# Side-chain replacements in a minibinder against a fungal propeptide

The target is the proteinase inhibitor propeptide from Sphaerosporella brunnea.

Target sequence: MKFPTLALALLAAAPSALATEKLYIVTFSNETPNSEVVAARDHLARNGCKITHEYTLIKGFAATCPEATMADYQVSAQSNKYKPTVEEDQVVTIWNGGSS

Starting binder sequence: SRELVELIKRRIEEELNSGKFSPRSRRTLRKMLEVVRENPDYSVDEMYDVVMEFKDFVELLAKIQGPKYKEDYERLLSVLDDFKEMVENQ

Predicted starting complex, target first:
Amino acid sequence: MKFPTLALALLAAAPSALATEKLYIVTFSNETPNSEVVAARDHLARNGCKITHEYTLIKGFAATCPEATMADYQVSAQSNKYKPTVEEDQVVTIWNGGSS
Amino acid sequence: SRELVELIKRRIEEELNSGKFSPRSRRTLRKMLEVVRENPDYSVDEMYDVVMEFKDFVELLAKIQGPKYKEDYERLLSVLDDFKEMVENQ
């Protein structure tokens, strides 16, 4: 009788734990129906964003998203009647003090 | 209060014309201007809610934009603090 020791190495494929996520603020014009704002929020939440802030008088919300998710959303949203404005976490370049 | 809303509206218009703000802060001020223009009869309590939502929004923007825009957001927050004071003194 032979029992080869099958060491099942669990290759934990680490998810990209360092996937680039940023905080985004997504806002819409005041004439945008609330249903459009909710649809955008829900779309992003289903695609890997975490909704962190919701505004009422400002038609919008904040979310942390993978950069790719937000980039895809902004492309698809260009065909929308009510286009979002997206503010993103800016990578601040360290300037040597000479440029203004 | 129509008088309160009008005072806040006029201050927003002055700040938009001042040239002191970044394009992003001007967008925020224009959004607030739209709200007060569409709601000239907001009560004091409703106007307080507007001011506080915009303060919270700007504080979040300031957090994500880093130190490059710190003076711009501090200027905007100062205007919003003035509005908070105006509302509280009603």

All structures and outcomes here are computed rather than measured, with the effect of each sequence change inferred from the predicted interface.

## The middle of binder helix 3

The first mutant carries L61Q, at a helix 3 leucine that rests against target I25 and E87. With this replacement, the binder is predicted to bind more tightly. Glutamine keeps both contacts and adds a hydrogen bond to target E87, although binder R27 loses its salt bridge to that residue. An amide probably suits a site that is partly hydrophobic and partly charged. This mutant becomes the parent, the best design so far, on which later mutants are built until one surpasses it.

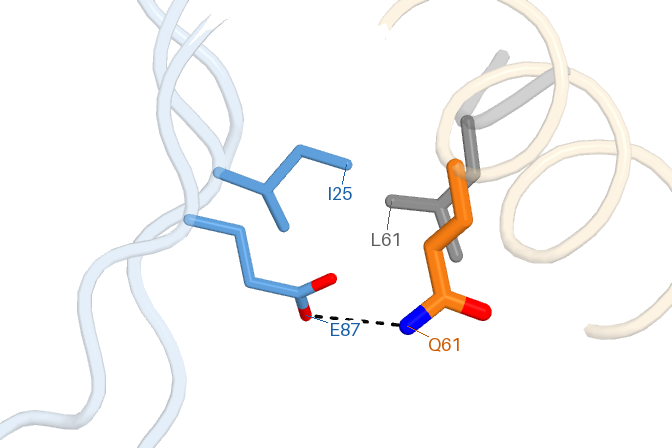
L61Q beside target I25 and E87, with the old side chain in gray, the new one in orange and target residues in blue. Dashes in these pictures mark polar contacts in a single prediction; the description keeps to bonds found in a majority of the models.

The next mutant combines F57T and Q65D. Binder F57 lies against target I25, T27, Y55 and I58, while binder Q65 only grazes target E87, E88 and Q90. The mutant is predicted to associate far less readily than the parent, and no reliable binding mode emerges. Threonine may cover too little of the hydrophobic patch, and aspartate may be repelled by the glutamates, but the two effects cannot be separated.

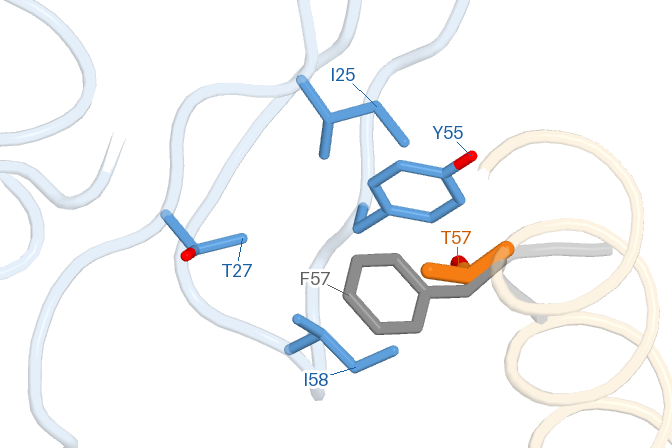
F57T, superposed on the parent's pose, with target I25, T27, Y55 and I58.

D56T and F57W together replace an aspartate that hydrogen-bonds to target Y55 and the phenylalanine beside it. The pair pushes predicted binding sharply downward. The model cannot place this binder with confidence. Loss of the aspartate's bond, the bulk of tryptophan, or both could be responsible.

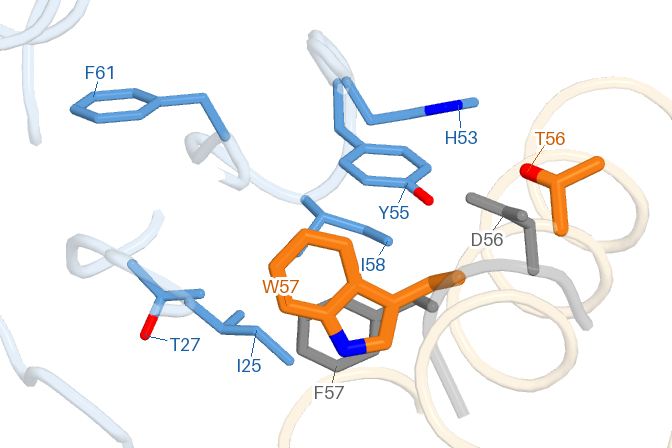
D56T and F57W near target I25, T27, H53, Y55, I58 and F61.

F57H alone exchanges the phenyl ring facing target I25, T27, Y55 and I58 for an imidazole. If the parent is edited this way, it is expected to bind less strongly. Histidine still meets target Y55 and I58 but no longer reaches I25 or T27, suggesting that the smaller, more polar ring gives up useful packing.

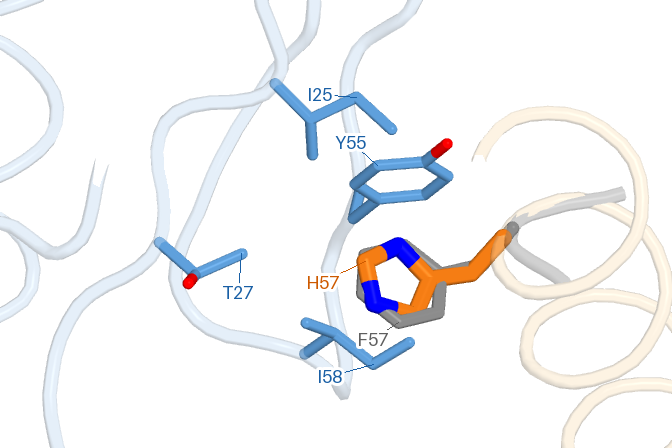
F57H with target I25, T27, Y55 and I58.

E53I is paired with F57M, which again removes the phenyl ring. Binder E53 lies along target Y55, T56 and L57, and hydrogen-bonds to the backbone of T56, L57 and I58 and to the T56 side chain. With both replacements, the modelled binder holds the target much more loosely, and its position becomes uncertain. Isoleucine cannot accept the loop's hydrogen bonds and methionine lacks a flat face, so either may contribute.

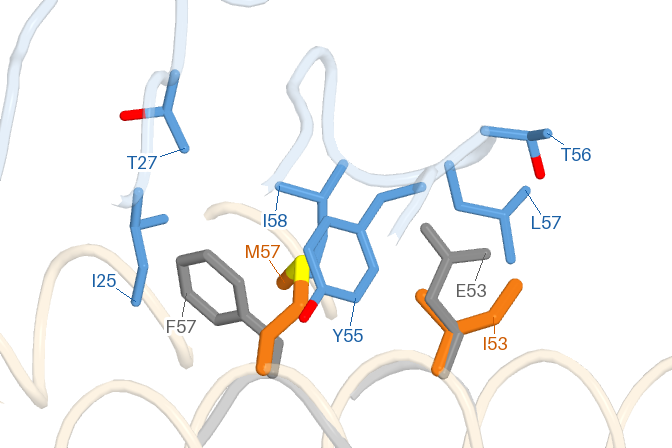
E53I and F57M, superposed on the parent's pose, with target I25, T27 and Y55 through I58.

F54R replaces a helix 3 phenylalanine that sits against target L57 and I58. This mutant is predicted to associate far less readily than the parent. It has no dependable docked structure, plausibly because a charged guanidinium group is a poor partner for two aliphatic side chains.

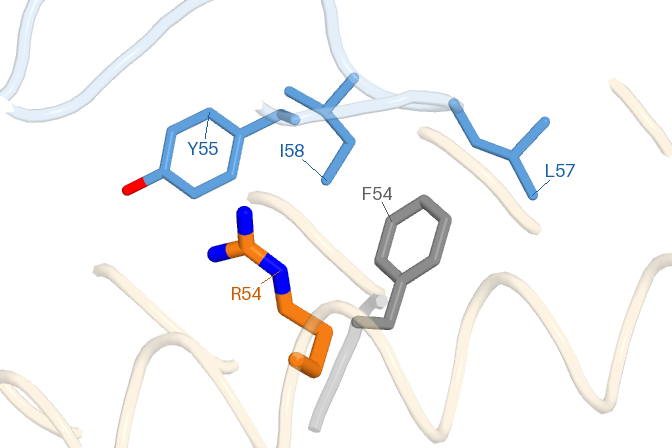
F54R near target Y55, L57 and I58.

## Binder helix 3 opposite target E87 to Q90

Q61H alters the glutamine that contacts target I25 and E87 and hydrogen-bonds to the latter. The replacement moves predicted binding downward. Histidine retains the I25 contact and the hydrogen bond but no longer lies closely against target E87. Leucine offers only the packing there and histidine only the bond, so glutamine's advantage may be that it supplies both.

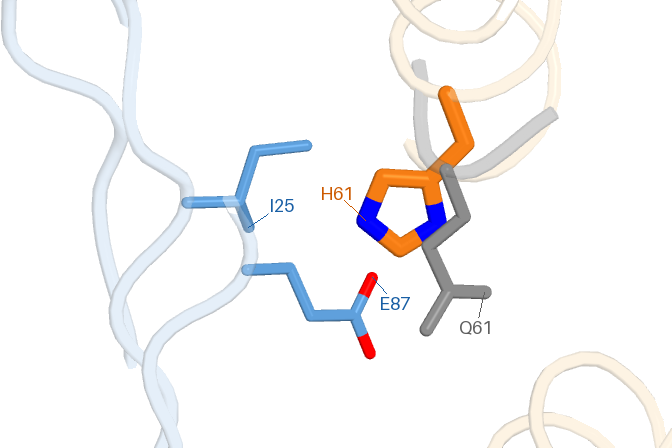
Q61H beside target I25 and E87.

I64F enlarges an isoleucine that nestles among target L23, I25, E87, E88 and D89 and shares a backbone hydrogen bond with target Q90. So edited, the binder is expected to bind much less strongly. Phenylalanine touches only target L23, and binder Q61 loses its packing against target E87. The rigid ring probably fits poorly, keeping this part of the helix from seating.

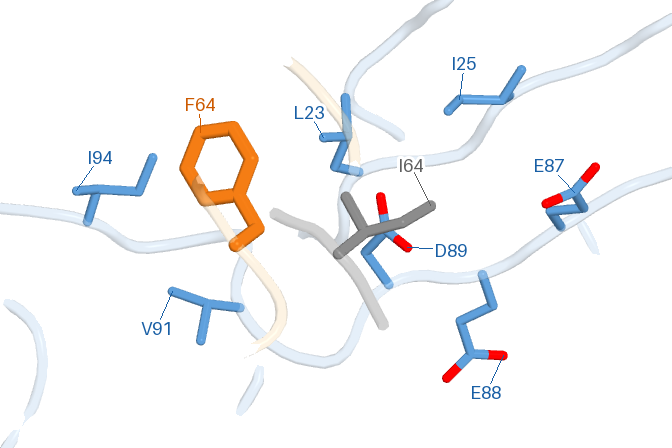
I64F among target L23, I25, E87, E88, D89, V91 and I94.

Q65L changes the glutamine that brushes target E87, E88 and Q90. With leucine here, the binder is predicted to bind more loosely. Only a marginal contact with target Q90 remains, and binder Q61 again loses its packing against target E87. A neutral polar group may suit this acidic edge better, although such faint contacts explain little.

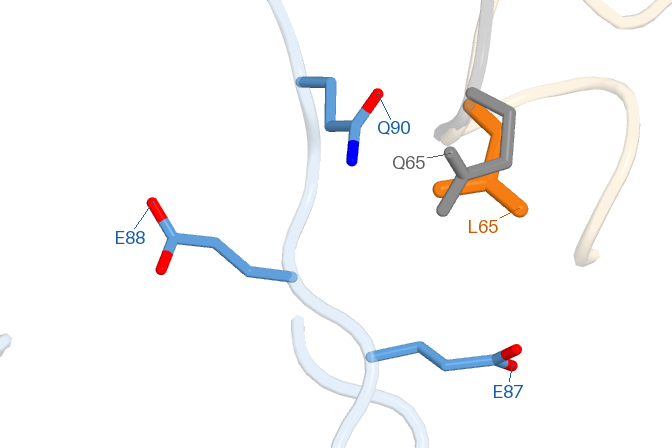
Q65L near target E87, E88 and Q90.

## The hydrophobic patch and surrounding positions

F57I puts a branched aliphatic side chain in place of the ring that covers target I25, T27, Y55 and I58. The mutant is computed to associate far less readily than the parent, with no well-defined complex. Hydrophobicity alone thus seems insufficient at binder position 57. Shape probably matters, and branching close to the backbone may also strain the helix.

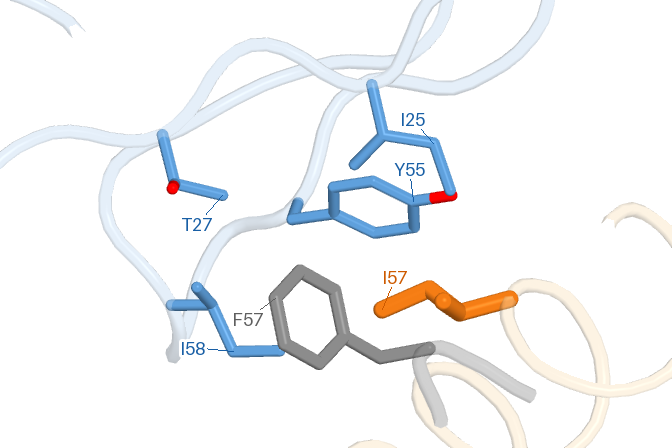
F57I with target I25, T27, Y55 and I58.

F83M changes a helix 4 residue that has no consistent contact with the target. It leaves predicted binding about where it was. Methionine also stays clear of the target, as might be expected for a conservative exchange outside the interface, and the replacement is not retained.

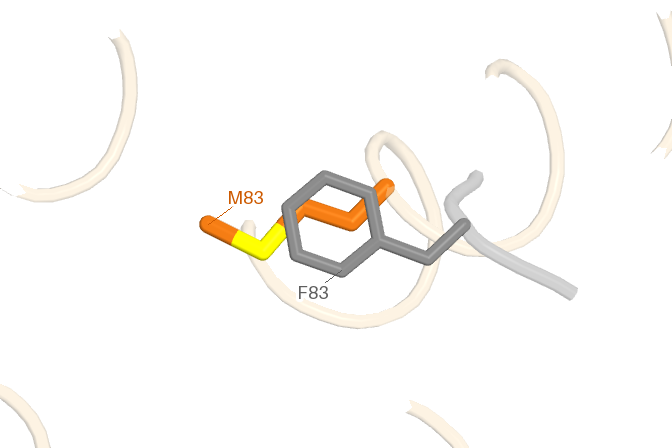
F83M, with no target residue close enough to be drawn.

F57V and I64V shrink two side chains, the first facing target I25, T27, Y55 and I58, the second target L23, I25 and E87 through D89. If both are introduced, the binder is expected to bind much less strongly. No convincing arrangement of the two proteins is found. Reduced hydrophobic coverage is a likely cause, but the share of each valine is unknown.

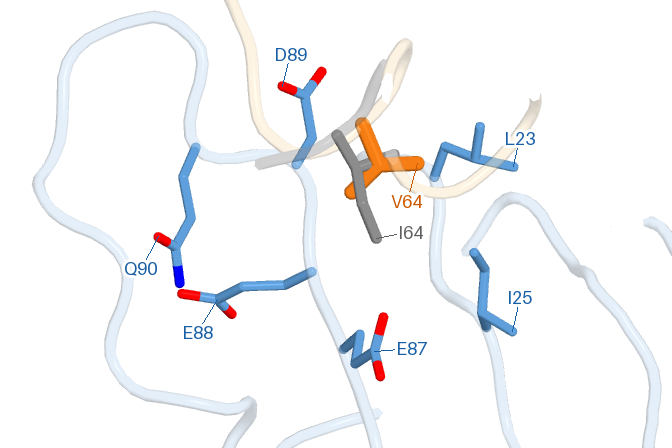
I64V, from the mutant that also carries F57V, with target L23, I25 and E87 through Q90.

R24I and E53R remove, respectively, a helix 2 arginine that forms a salt bridge with target E87 and the glutamate that hydrogen-bonds to the target's T56 to I58 loop. With these replacements, predicted binding is much looser, and the binder cannot be reliably positioned. Both discard polar interactions, so this mutant does not show which matters more.

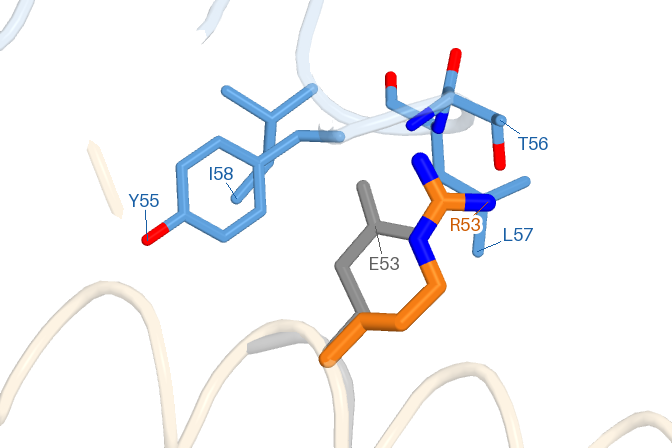
E53R, from the mutant that also carries R24I, superposed on the parent's pose with target Y55 through I58.

I64E brings a charge to the position surrounded by target L23, I25, E87, E88 and D89. The mutant is predicted to associate far less readily than the parent. Glutamate contacts only target L23, and the binder shifts on the target. Binder E53 gains contact with target I58, but binder E34 loses its hydrogen bond to target N30 and binder Q61 its packing against target E87. A carboxylate is probably unwelcome between aliphatic and acidic neighbours.

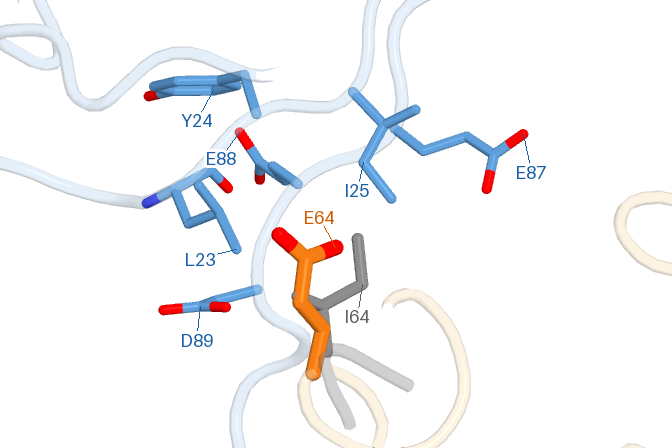
I64E with target L23, Y24, I25, E87, E88 and D89.

## Binder helices 2 and 3 across the target's loops and strands

V35I, at a helix 2 valine touching target L57, is combined with F57H, at the ring facing target I25, T27, Y55 and I58. Together they push predicted binding upward. Binder I35 still contacts target L57, while binder H57 meets target Y55 and I58 and now hydrogen-bonds to Y55. Binder K31 gains a backbone hydrogen bond to target N30, binder E53 gains contact with target I58, and binder L60 loses contact with target L23.

Because F57H alone is unfavorable on the same parent, V35I makes the difference when histidine is present. Its extra carbon may adjust how the helices sit against the loop and so position the imidazole, but V35I is not tested alone. Both replacements join L61Q in the new parent.

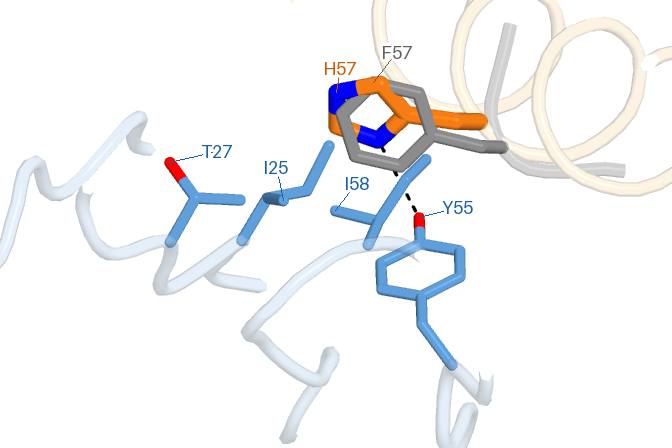
F57H, from the mutant that also carries V35I, with target I25, T27, Y55 and I58.

I64E is now applied to this parent, whose isoleucine has the same contacts with target L23, I25 and E87 through Q90. So edited, the binder is expected to bind much less strongly. This time no trustworthy complex is obtained. The agreement between two backgrounds supports the inference that this site needs a fitting hydrophobic side chain.

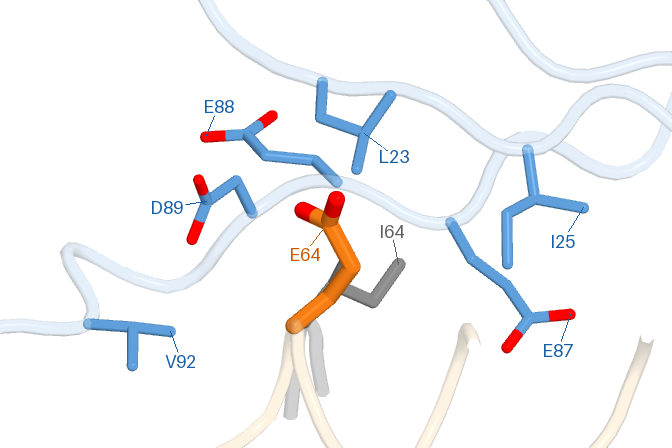
I64E, superposed on the parent's pose, with target L23, I25, E87, E88, D89 and V92.

E53R alone reverses the charge of the residue that lies along target Y55 to I58 and hydrogen-bonds to the backbone of T56, L57 and I58. With arginine in place, the binder is predicted to bind much more loosely, and its placement is unresolved. A carboxylate can accept hydrogen bonds from several backbone NH groups at once, whereas arginine is a donor. Loss of that anchor would fit every mutant at this position.

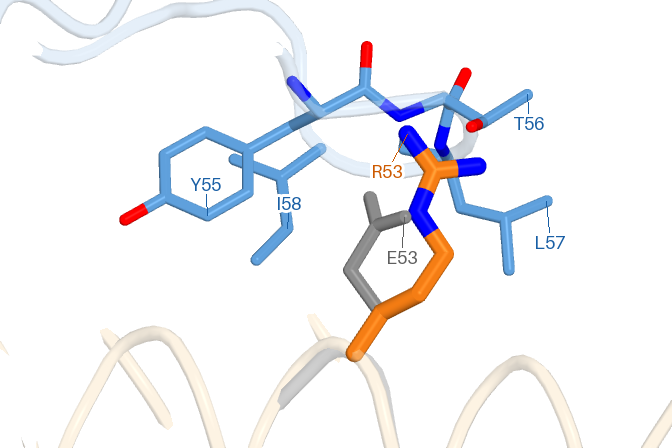
E53R, superposed on the parent's pose, with target Y55, T56, L57 and I58.

R24K and H57W replace an arginine that in this parent only skims target E87, and the histidine that meets target I58 and hydrogen-bonds to Y55. The mutant is predicted to associate far less readily than the parent. Yet lysine forms a salt bridge with target E87, tryptophan reaches target I25, T27, Y55 and I58, and binder D56 gains a hydrogen bond to Y55. Lost are the histidine's hydrogen bond, the backbone bond from binder K31 to target N30, and the packing of binder Q61 against target E87. These exchanges do not readily explain so large a decline.

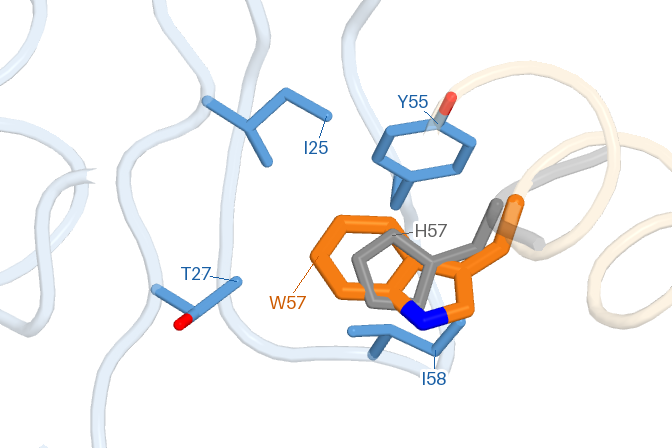
H57W, from the mutant that also carries R24K, with target I25, T27, Y55 and I58.

R24Q and L60Y change the same lightly engaged arginine and a helix 3 leucine resting on target I25. The pair drives predicted binding steeply downward, leaving no credible binding mode. Tyrosine may crowd the target's strands, and glutamine removes a positive charge near target E87, but neither replacement is isolated.

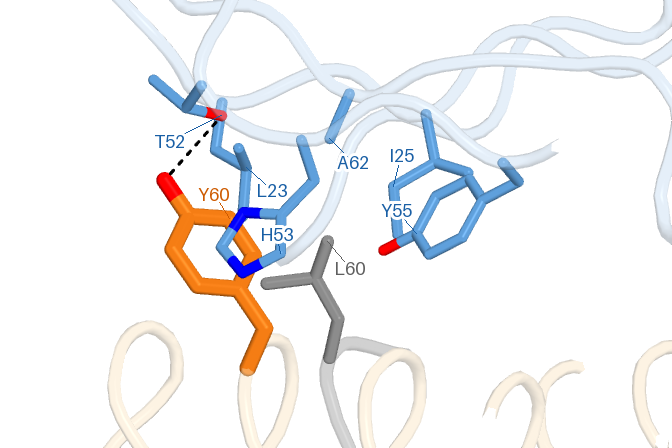
L60Y, from the mutant that also carries R24Q, with target L23, I25, T52, H53, Y55 and A62.

## The interface as a whole

The best design carries V35I, F57H and L61Q. It is predicted to bind far better than the starting binder, and its interface is modelled with confidence.

Final binder sequence: SRELVELIKRRIEEELNSGKFSPRSRRTLRKMLEIVRENPDYSVDEMYDVVMEFKDHVELQAKIQGPKYKEDYERLLSVLDDFKEMVENQ

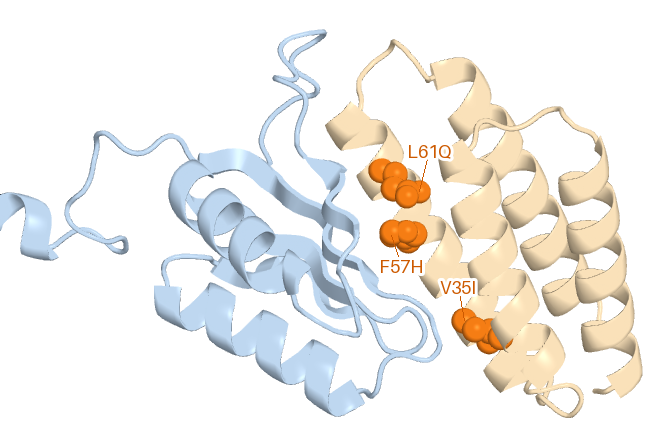
The final complex, with the target in pale blue, the binder in pale orange and the side chains that differ from the start as orange spheres.

The predictions favor a binder whose helix 3 carries most of the interface. At the target's T56 to I58 loop, they favor glutamate at binder position 53 to accept backbone hydrogen bonds, with hydrophobic binder residues I35, V50 and F54 against target L57 and I58. Binder position 57 appears to need a ring of moderate size: phenylalanine serves, and histidine bonded to target Y55 does better when accompanied by I35.

Along the target's strands, the favored binder residues are leucine at 60 against target I25, glutamine at 61 to both contact and hydrogen-bond to target E87, and isoleucine at 64 between target L23, I25 and the acidic E87 to D89 stretch. On helix 2, binder K31 and E34 add hydrogen bonds to the target's F28 backbone and N30, though neither position is varied here.

The predictions disfavor arginine at binder positions 53 and 54, isoleucine at 57, histidine at 61, phenylalanine or glutamate at 64, and leucine at 65. Threonine, valine, methionine and tryptophan at 57 and tyrosine at 60 also fare poorly, but are seen only alongside other replacements.